Our starting design is a nanobody, modelled with its three CDR loops and part of its framework against a largely helical patch of L-aspartate dehydrogenase from Acinetobacter baumannii.

The target: MKKLMMIGFGAMAAEVYAHLPQDLQLKWIVVPSRSIEKVQSQVSSDIQVISDIEQCDGTPDYVIEVAGQAAVKEHAQKVLAKGWTIGLISVGTLADSEFLVQLKQTAEKNDAHLHLLAGAIAGIDGISAAKEGGLQKVTYKGCKSPKSWKGSYAEQLVDLDHVSEPTVFFTGTAREAAMKFPANANVAATIALAGLGMDETMVELTVDPTINKNKHTIVAEGGFGQMTIELVGVPLPSNPKTSTLAALSVIRACRNSVEAIQI

The starting nanobody: QVQLVESGGGLVQAGGSLRLSCAASGSTDSIDVMGWYRQAPGKERELVAAIMLVTGSTYYADSVKGRFTISRDNAKNTVYLQMNSLKPEDTAVYYCAAQSAEDDRMYWGQGTQVTVSS

Here is the predicted structure of the unmutated complex.
Amino acid sequence: MKKLMMIGFGAMAAEVYAHLPQDLQLKWIVVPSRSIEKVQSQVSSDIQVISDIEQCDGTPDYVIEVAGQAAVKEHAQKVLAKGWTIGLISVGTLADSEFLVQLKQTAEKNDAHLHLLAGAIAGIDGISAAKEGGLQKVTYKGCKSPKSWKGSYAEQLVDLDHVSEPTVFFTGTAREAAMKFPANANVAATIALAGLGMDETMVELTVDPTINKNKHTIVAEGGFGQMTIELVGVPLPSNPKTSTLAALSVIRACRNSVEAIQI
Amino acid sequence: QVQLVESGGGLVQAGGSLRLSCAASGSTDSIDVMGWYRQAPGKERELVAAIMLVTGSTYYADSVKGRFTISRDNAKNTVYLQMNSLKPEDTAVYYCAAQSAEDDRMYWGQGTQVTVSS
């Protein structure tokens, strides 16, 4: 029986907890101090609810982050300094190359490992593999309805009320896109880290009045040929702002931590 | 609701410096990115500099790299834009902006005029 530490206990974390593999037991939850009493009341007294990983009363076999970028900045280096392995869903913080270097050095020094999870997208393994044979171009295409773009920087670039056909209104680097459209920061960082980096990964954003579900498309070209991955995702029922696939990718990471065959 | 208050604009000679400030109030826990946009007469509003509040990661438009520096004081919910080596081309209304990463919701300040005389 392996022991899990979970950083965060919101809607995604609850979904992950409900679907943990039988051989992996949740033993520690890390949340802000203000949330400890509430979260402790929702879980078994056998689970230690803490606000700092230094308060952990044992040794986790795996750590999973499901809390957000602030939690990664607060806890990830401390986890790696303990020699522990951590899977991150909130990878947008790693667009900061100095922070990424710090985490890498800490992990190497302490024989720890950092797993970057795919989140709301797929094909990350293919992009990473393609890089070994020479990757020439990676483009992420985000497509949403006019209603979904309202209130964002898109209103400065396109007249959302008068779009009659699919229209590309933004083209830029992943770094620029993450700043102008920060809701895409985790997706942009994940694709960029697997491939060409934040400054060489291209982003196209499209408004399409004919769709009612968000669409993600990744196109990668290189020595291997060309790969296109298209995803039309659905929100997590318990939290409409979270992708179902993102929660499933965390569940997959948890299963891989205890399974003899890892895919 | 987020309210943004800018200060620090004005008239300056070419080669001079200005420091803009933007204080955020209200529901600031939801804000993930703050930055400065500018709009010159007859031009579209463009991003000048931005900072991710949690990570400290920054972005600068090519036209201002090396001359402008964005910084933050999270205790005061305030961001600053230090503008050095100002050029007449920097003349614009500068707007503070804040964004939520949850839904890309964007909040704007009222703007502050920066005028650089030759």

We number each chain sequentially, without an antibody numbering scheme. All the structures, and the effects of edits inferred from them, are computed rather than measured.

The target's stretch from Met179 to Ala183 lies at the centre, met by all three loops and by framework Leu47. On one side, CDR2 reaches the target's Lys73 and Thr93. On the other, the binder's Tyr37 and Met106 rest against the target's Tyr153, while Glu102 in CDR3 forms a salt bridge to the target's Lys241. Each variant is built on the best design so far, the incumbent.

We begin with Tyr59Arg in CDR2, where the tyrosine lies against the target's Glu176 and Met179. In the prediction, this edit appears to compromise binding severely. The variant has no reliable placement on the target. Arginine might seem a natural partner for glutamate, but the flat ring against methionine probably matters more.

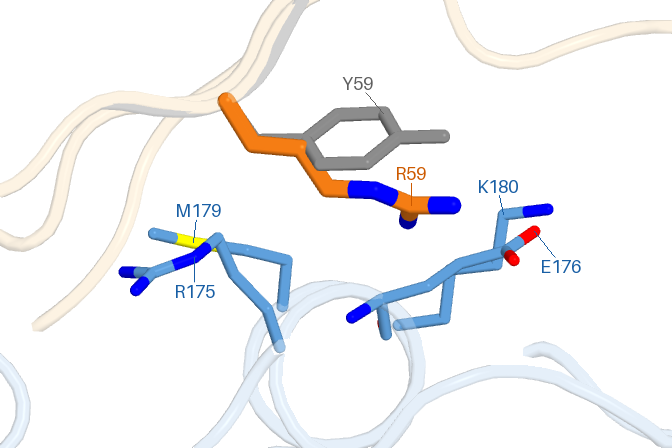
Tyr59Arg laid onto the earlier pose near the target's Glu176 and Met179, with the old side chain gray, the new one orange and target residues blue. Dashes in these pictures mark polar contacts in a single prediction; some don't hold up in repeat predictions, and the text doesn't count them.

Next is Ser57Asn + Asp104Asn. Ser57 in CDR2 grazes the target's Asp96 and Met179; Asp104 in CDR3 contacts the target's Ser152, Phe181 and Ala183, hydrogen-bonding to the alanine's backbone. Relative to the incumbent, the pair makes a better predicted binder, and we keep both edits. Asn57 settles against Asp96, while Asn104 retains the backbone bond and adds one to the target's Asn184. A neutral amide, able to donate and accept hydrogen bonds, may suit this spot, though we cannot divide the credit.

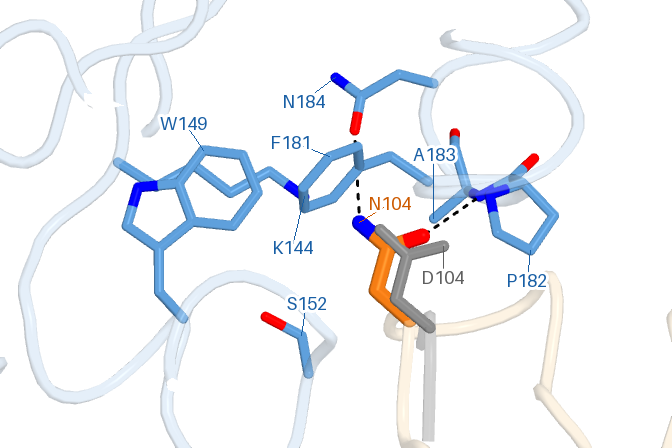
Asp104Asn among the target's Phe181, Ala183 and Asn184.

Now consider Ala101Gly + Asn104Met, both in CDR3. Ala101 touches the target's Pro182, and Asn104 makes the bonds just described. Predicted binding after these edits is much weaker, with no dependable pose. Methionine cannot reproduce the amide's hydrogen bonds, a plausible cause, but two things have changed at once.

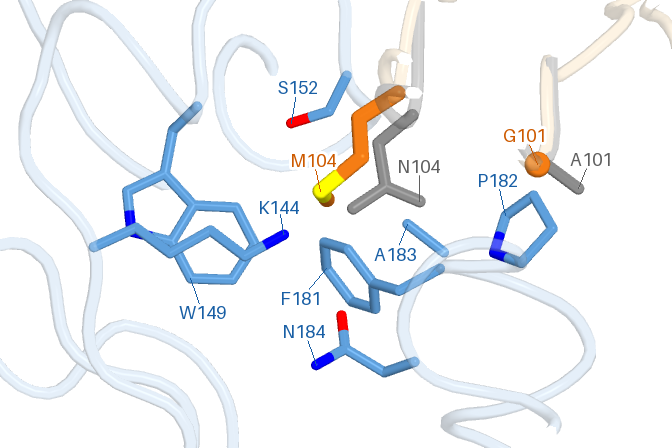
Asn104Met and Ala101Gly, with the target's Phe181 through Asn184.

Ser100Asp changes a CDR3 residue that only brushes the target's Pro182 and Ala183. In the model, it appears to damage binding badly, and the complex becomes uncertain. Such faint contacts do not explain the loss; perhaps the added charge disturbs the loop.

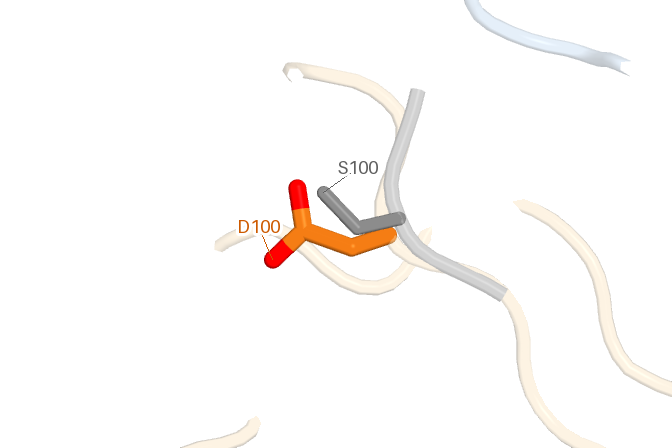
Ser100Asp, with no target residue close enough to be drawn.

Asn104Gly removes the side chain that sits against the target's Phe181 and Ala183 and bonds to Asn184. Compared with the incumbent, this is a poorer predicted binder. Glycine merely skims the target's Gly151, Ser152 and Ala183, and both hydrogen bonds vanish, suggesting that the asparagine helps anchor CDR3.

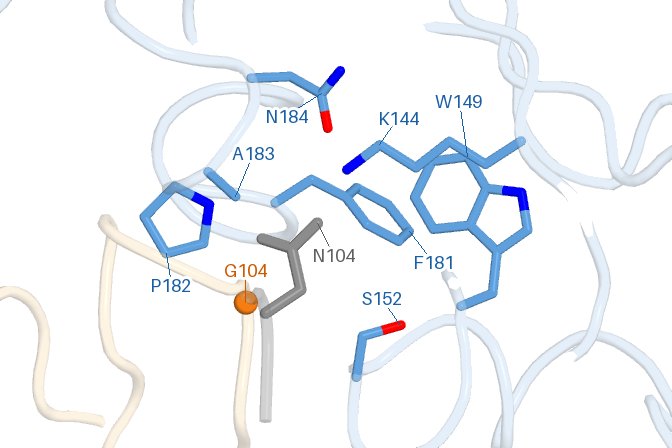
Asn104Gly beside the target's Ser152, Phe181, Ala183 and Asn184.

In Asn57Ser + Gln99Tyr, position 57 rests on the target's Asp96 before the change, while Gln99 in CDR3 touches the target's Pro182 and bonds to the backbone of Lys180. Expected binding afterwards is far weaker, and no convincing pose emerges. Serine was tolerated at 57 in the starting design, so suspicion falls on the bulky tyrosine, although it is not tested alone.

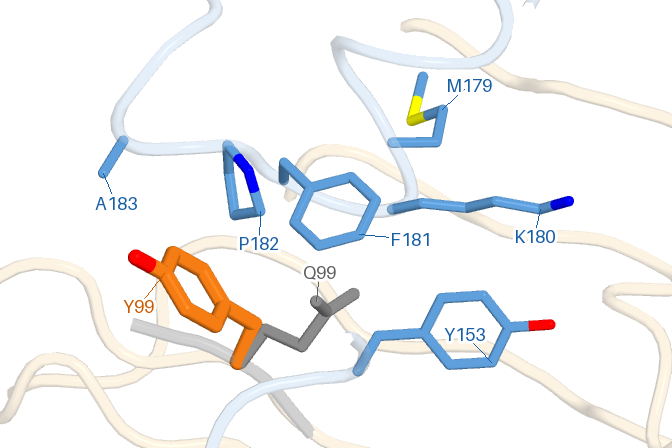
Gln99Tyr laid onto the earlier pose, near the target's Lys180 and Pro182.

Val33Leu lengthens a CDR1 side chain that sits on the target's Pro182. By the calculation, it appears to hurt binding greatly. Leucine reaches the target's Met179 as well, but the binder's Ala50 loses that methionine and Tyr59 loses the target's Glu176. The extra carbon may wedge neighbouring contacts apart.

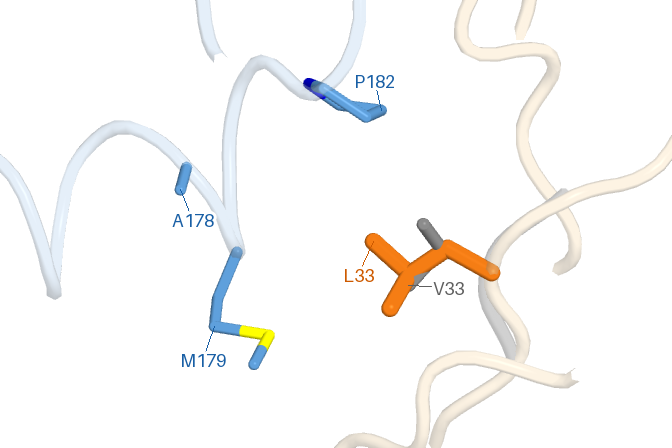
Val33Leu facing the target's Ala178, Met179 and Pro182.

Ala101Gly now comes alone, removing the methyl group that touches the target's Pro182. Against the incumbent, it gives a better predicted binder and is carried forward. Glycine only grazes Pro182 and Ala183, and a backbone hydrogen bond between the binder's Arg45 and the target's Tyr153 disappears. The contacts do not explain the gain; glycine may let the loop bend more comfortably. This result also points to Asn104Met as the trouble in the earlier pair.

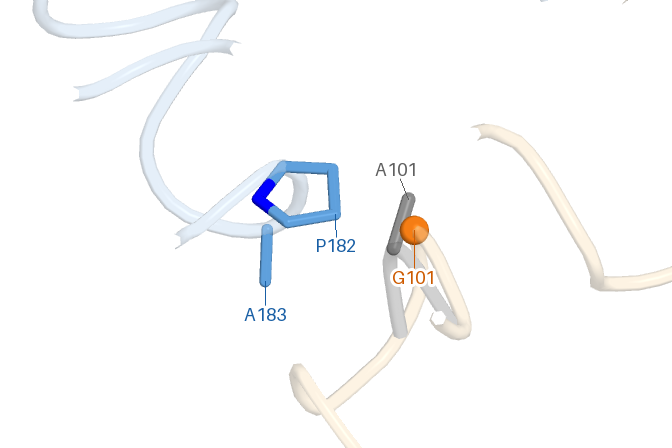
Ala101Gly next to the target's Pro182 and Ala183.

Met52Leu swaps one hydrophobic residue for another where CDR2 meets the target's Met179. Modelled binding after the swap is weaker. Leucine still touches Met179, so the contacts say little, but its branched shape may fit less well than a flexible, unbranched chain.

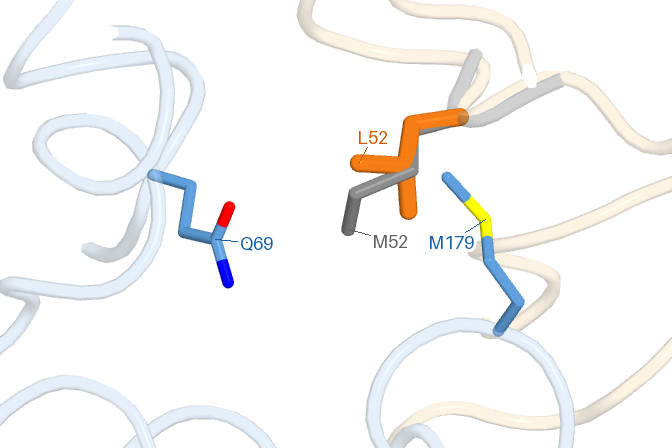
Met52Leu with the target's Gln69 and Met179.

Asn57Tyr puts a ring where asparagine meets the target's Asp96. In the prediction, it appears to compromise binding. Yet tyrosine keeps Asp96, reaches the target's Arg175 and Met179, and hydrogen-bonds to the arginine. These added contacts leave the decline unexplained.

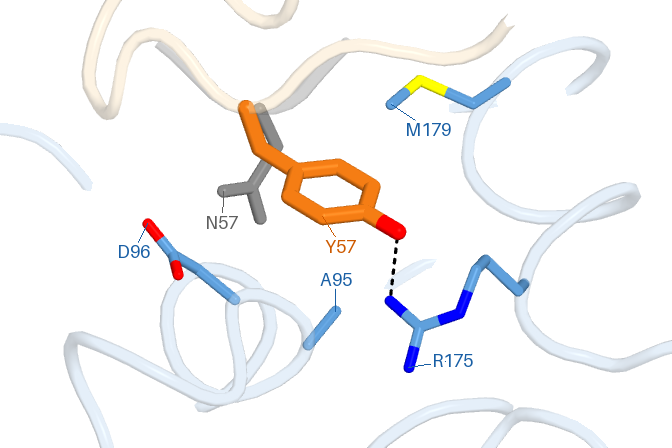
Asn57Tyr among the target's Asp96, Arg175 and Met179.

Asp103Trp alters a CDR3 residue in faint contact with the target's Ala183. Relative to the incumbent, it makes a much poorer predicted binder. Tryptophan leans on the target's Lys241, and the binder's Gln99 and Asn104 find new hydrogen bonds to the target's backbone, but Asn104 loses its hold on Phe181 and Ala183. The large ring seems to shift the loop.

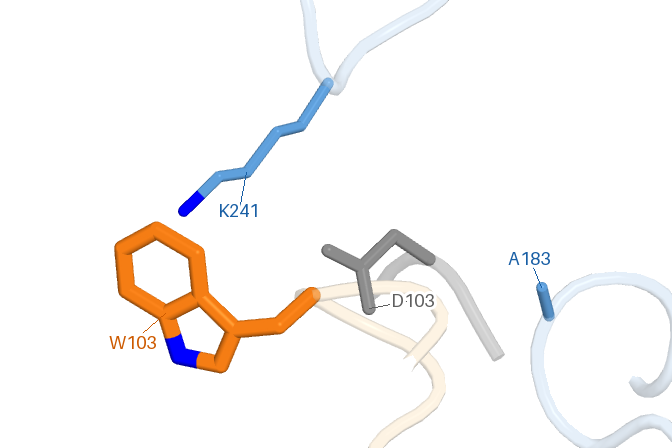
Asp103Trp near the target's Ala183 and Lys241.

Gln99Ser shortens the residue that touches the target's Pro182 and bonds to the backbone of Lys180. Computed binding after this edit is stronger, and we have a new incumbent. Serine keeps the proline contact and gives up the hydrogen bond. A small polar side chain may simply fit more easily here.

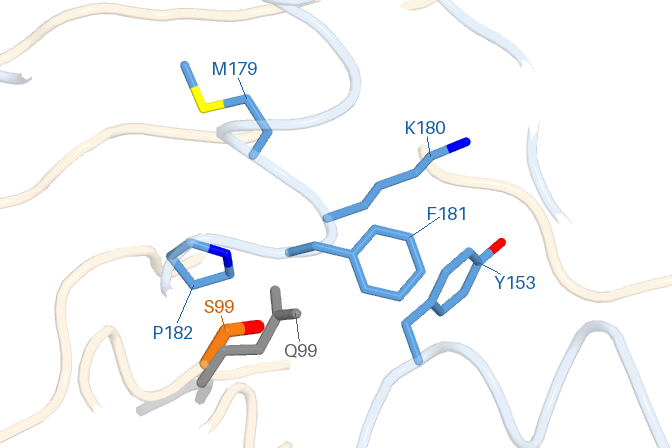
Gln99Ser facing the target's Lys180 and Pro182.

Then comes Asp32Glu + Asn57Tyr. Asp32 in CDR1 hardly reaches the target's Gln69 and Pro182, and Asn57 still rests on the target's Asp96. In the model, the pair appears to boost binding, so both edits stay. The longer Glu32 hydrogen-bonds to Gln69, and Tyr57 makes the same contacts as in its earlier outing. The binder's Met52 also gains the target's Ala95, and Thr55 bonds to Asp96. Since tyrosine alone fared worse, Glu32 is a tempting explanation, but it is never isolated, and position 99 has changed in the meantime.

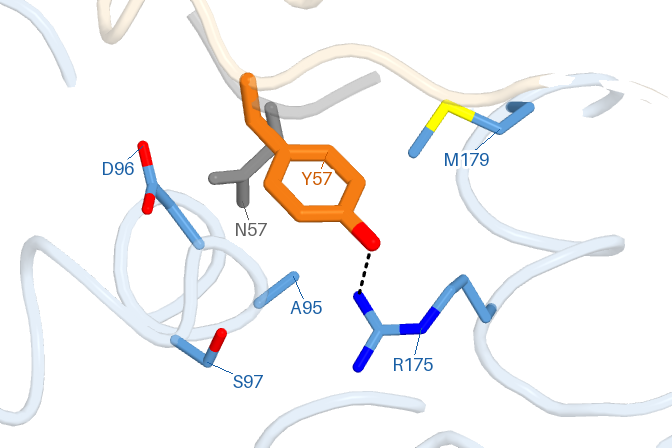
Asn57Tyr with the target's Ala95, Asp96, Arg175 and Met179.

We revisit Asp103Trp on this background, where the aspartate brushes the target's Ser148 and Ala183. Compared with the incumbent, it is a far poorer predicted binder. Tryptophan contacts the target's Pro240 and Lys241, and the binder's Arg105 gains the target's Gly151, but Met52 loses Ala95. Again, bulk here seems to unsettle contacts elsewhere.

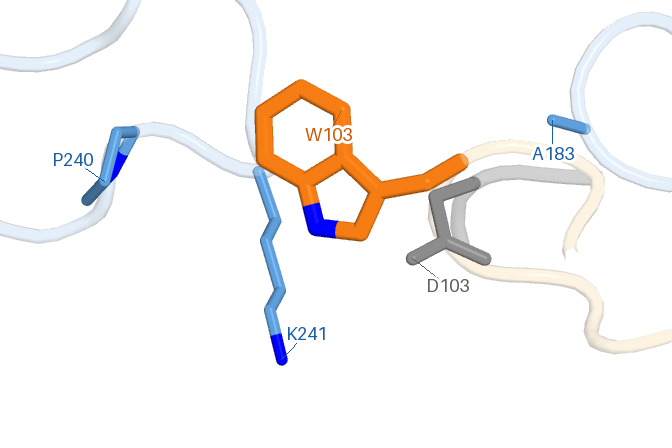
Asp103Trp near the target's Ala183, Pro240 and Lys241.

Val54Ala + Asp103Trp combines that substitution with trimming a CDR2 valine that lies against the target's Gln69 and Lys73. Predicted binding is much weaker, with no trustworthy pose. The tryptophan could account for this by itself, so we learn little about alanine at 54.

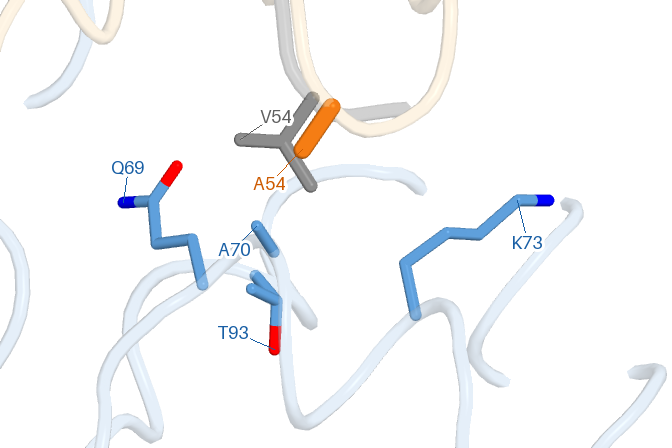
Val54Ala beside the target's Gln69, Ala70, Lys73 and Thr93.

Ser99Met places a long hydrophobic chain where serine meets the target's Pro182. By the calculation, it appears to compromise binding heavily. Methionine keeps the proline contact, but the binder's Met52 loses the target's Ala95, and Trp108 loses the target's Tyr153. Glutamine is similar in length and was tolerated, so polarity may matter as well as size.

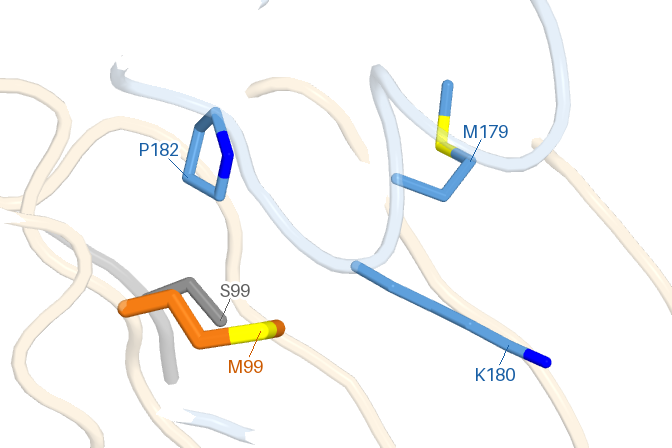
Ser99Met near the target's Met179, Lys180 and Pro182.

The best design overall therefore carries Asp32Glu + Ser57Tyr + Gln99Ser + Ala101Gly + Asp104Asn. It has a confidently modelled interface and is predicted to bind far better than the start.

Its sequence: QVQLVESGGGLVQAGGSLRLSCAASGSTDSIEVMGWYRQAPGKERELVAAIMLVTGYTYYADSVKGRFTISRDNAKNTVYLQMNSLKPEDTAVYYCAASSGEDNRMYWGQGTQVTVSS

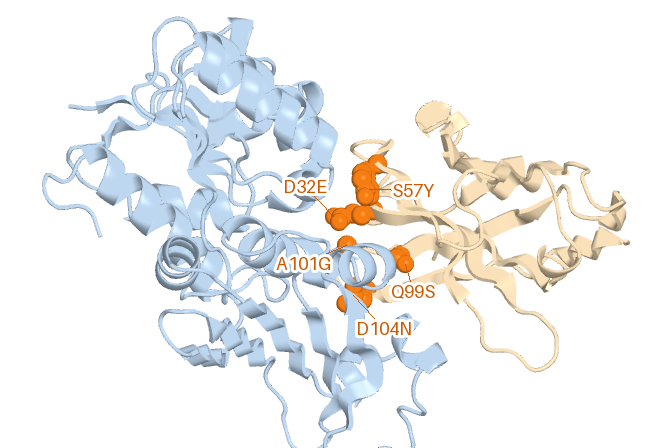
The final complex, with the target pale blue, the binder pale orange and the side chains that differ from the start as orange spheres.

So what does this target want? The predictions favor a close hydrophobic fit around its Met179 and Pro182, supplied by the binder's Val33, Ala50, Met52 and Tyr59. In CDR3 they favor a small polar residue at 99, glycine at 101, and asparagine at 104 to bond with the target's Ala183 backbone and Asn184. At the edges, the binder's Glu32 and Tyr57 reach the target's Gln69 and Arg175, and are supported only as a pair. The binder's Glu102 salt bridge and the packing of Tyr37, Met106 and Trp108 on the target's Tyr153 are present in the best design, though no edit tests them.

The predictions argue against leucine at binder positions 33 and 52, new charges at 59 and 100, bulky hydrophobic residues at 99 and 103, and losing the hydrogen bonds at 104. Throughout, they reward extra contacts less reliably than side chains that let their neighbours stay seated.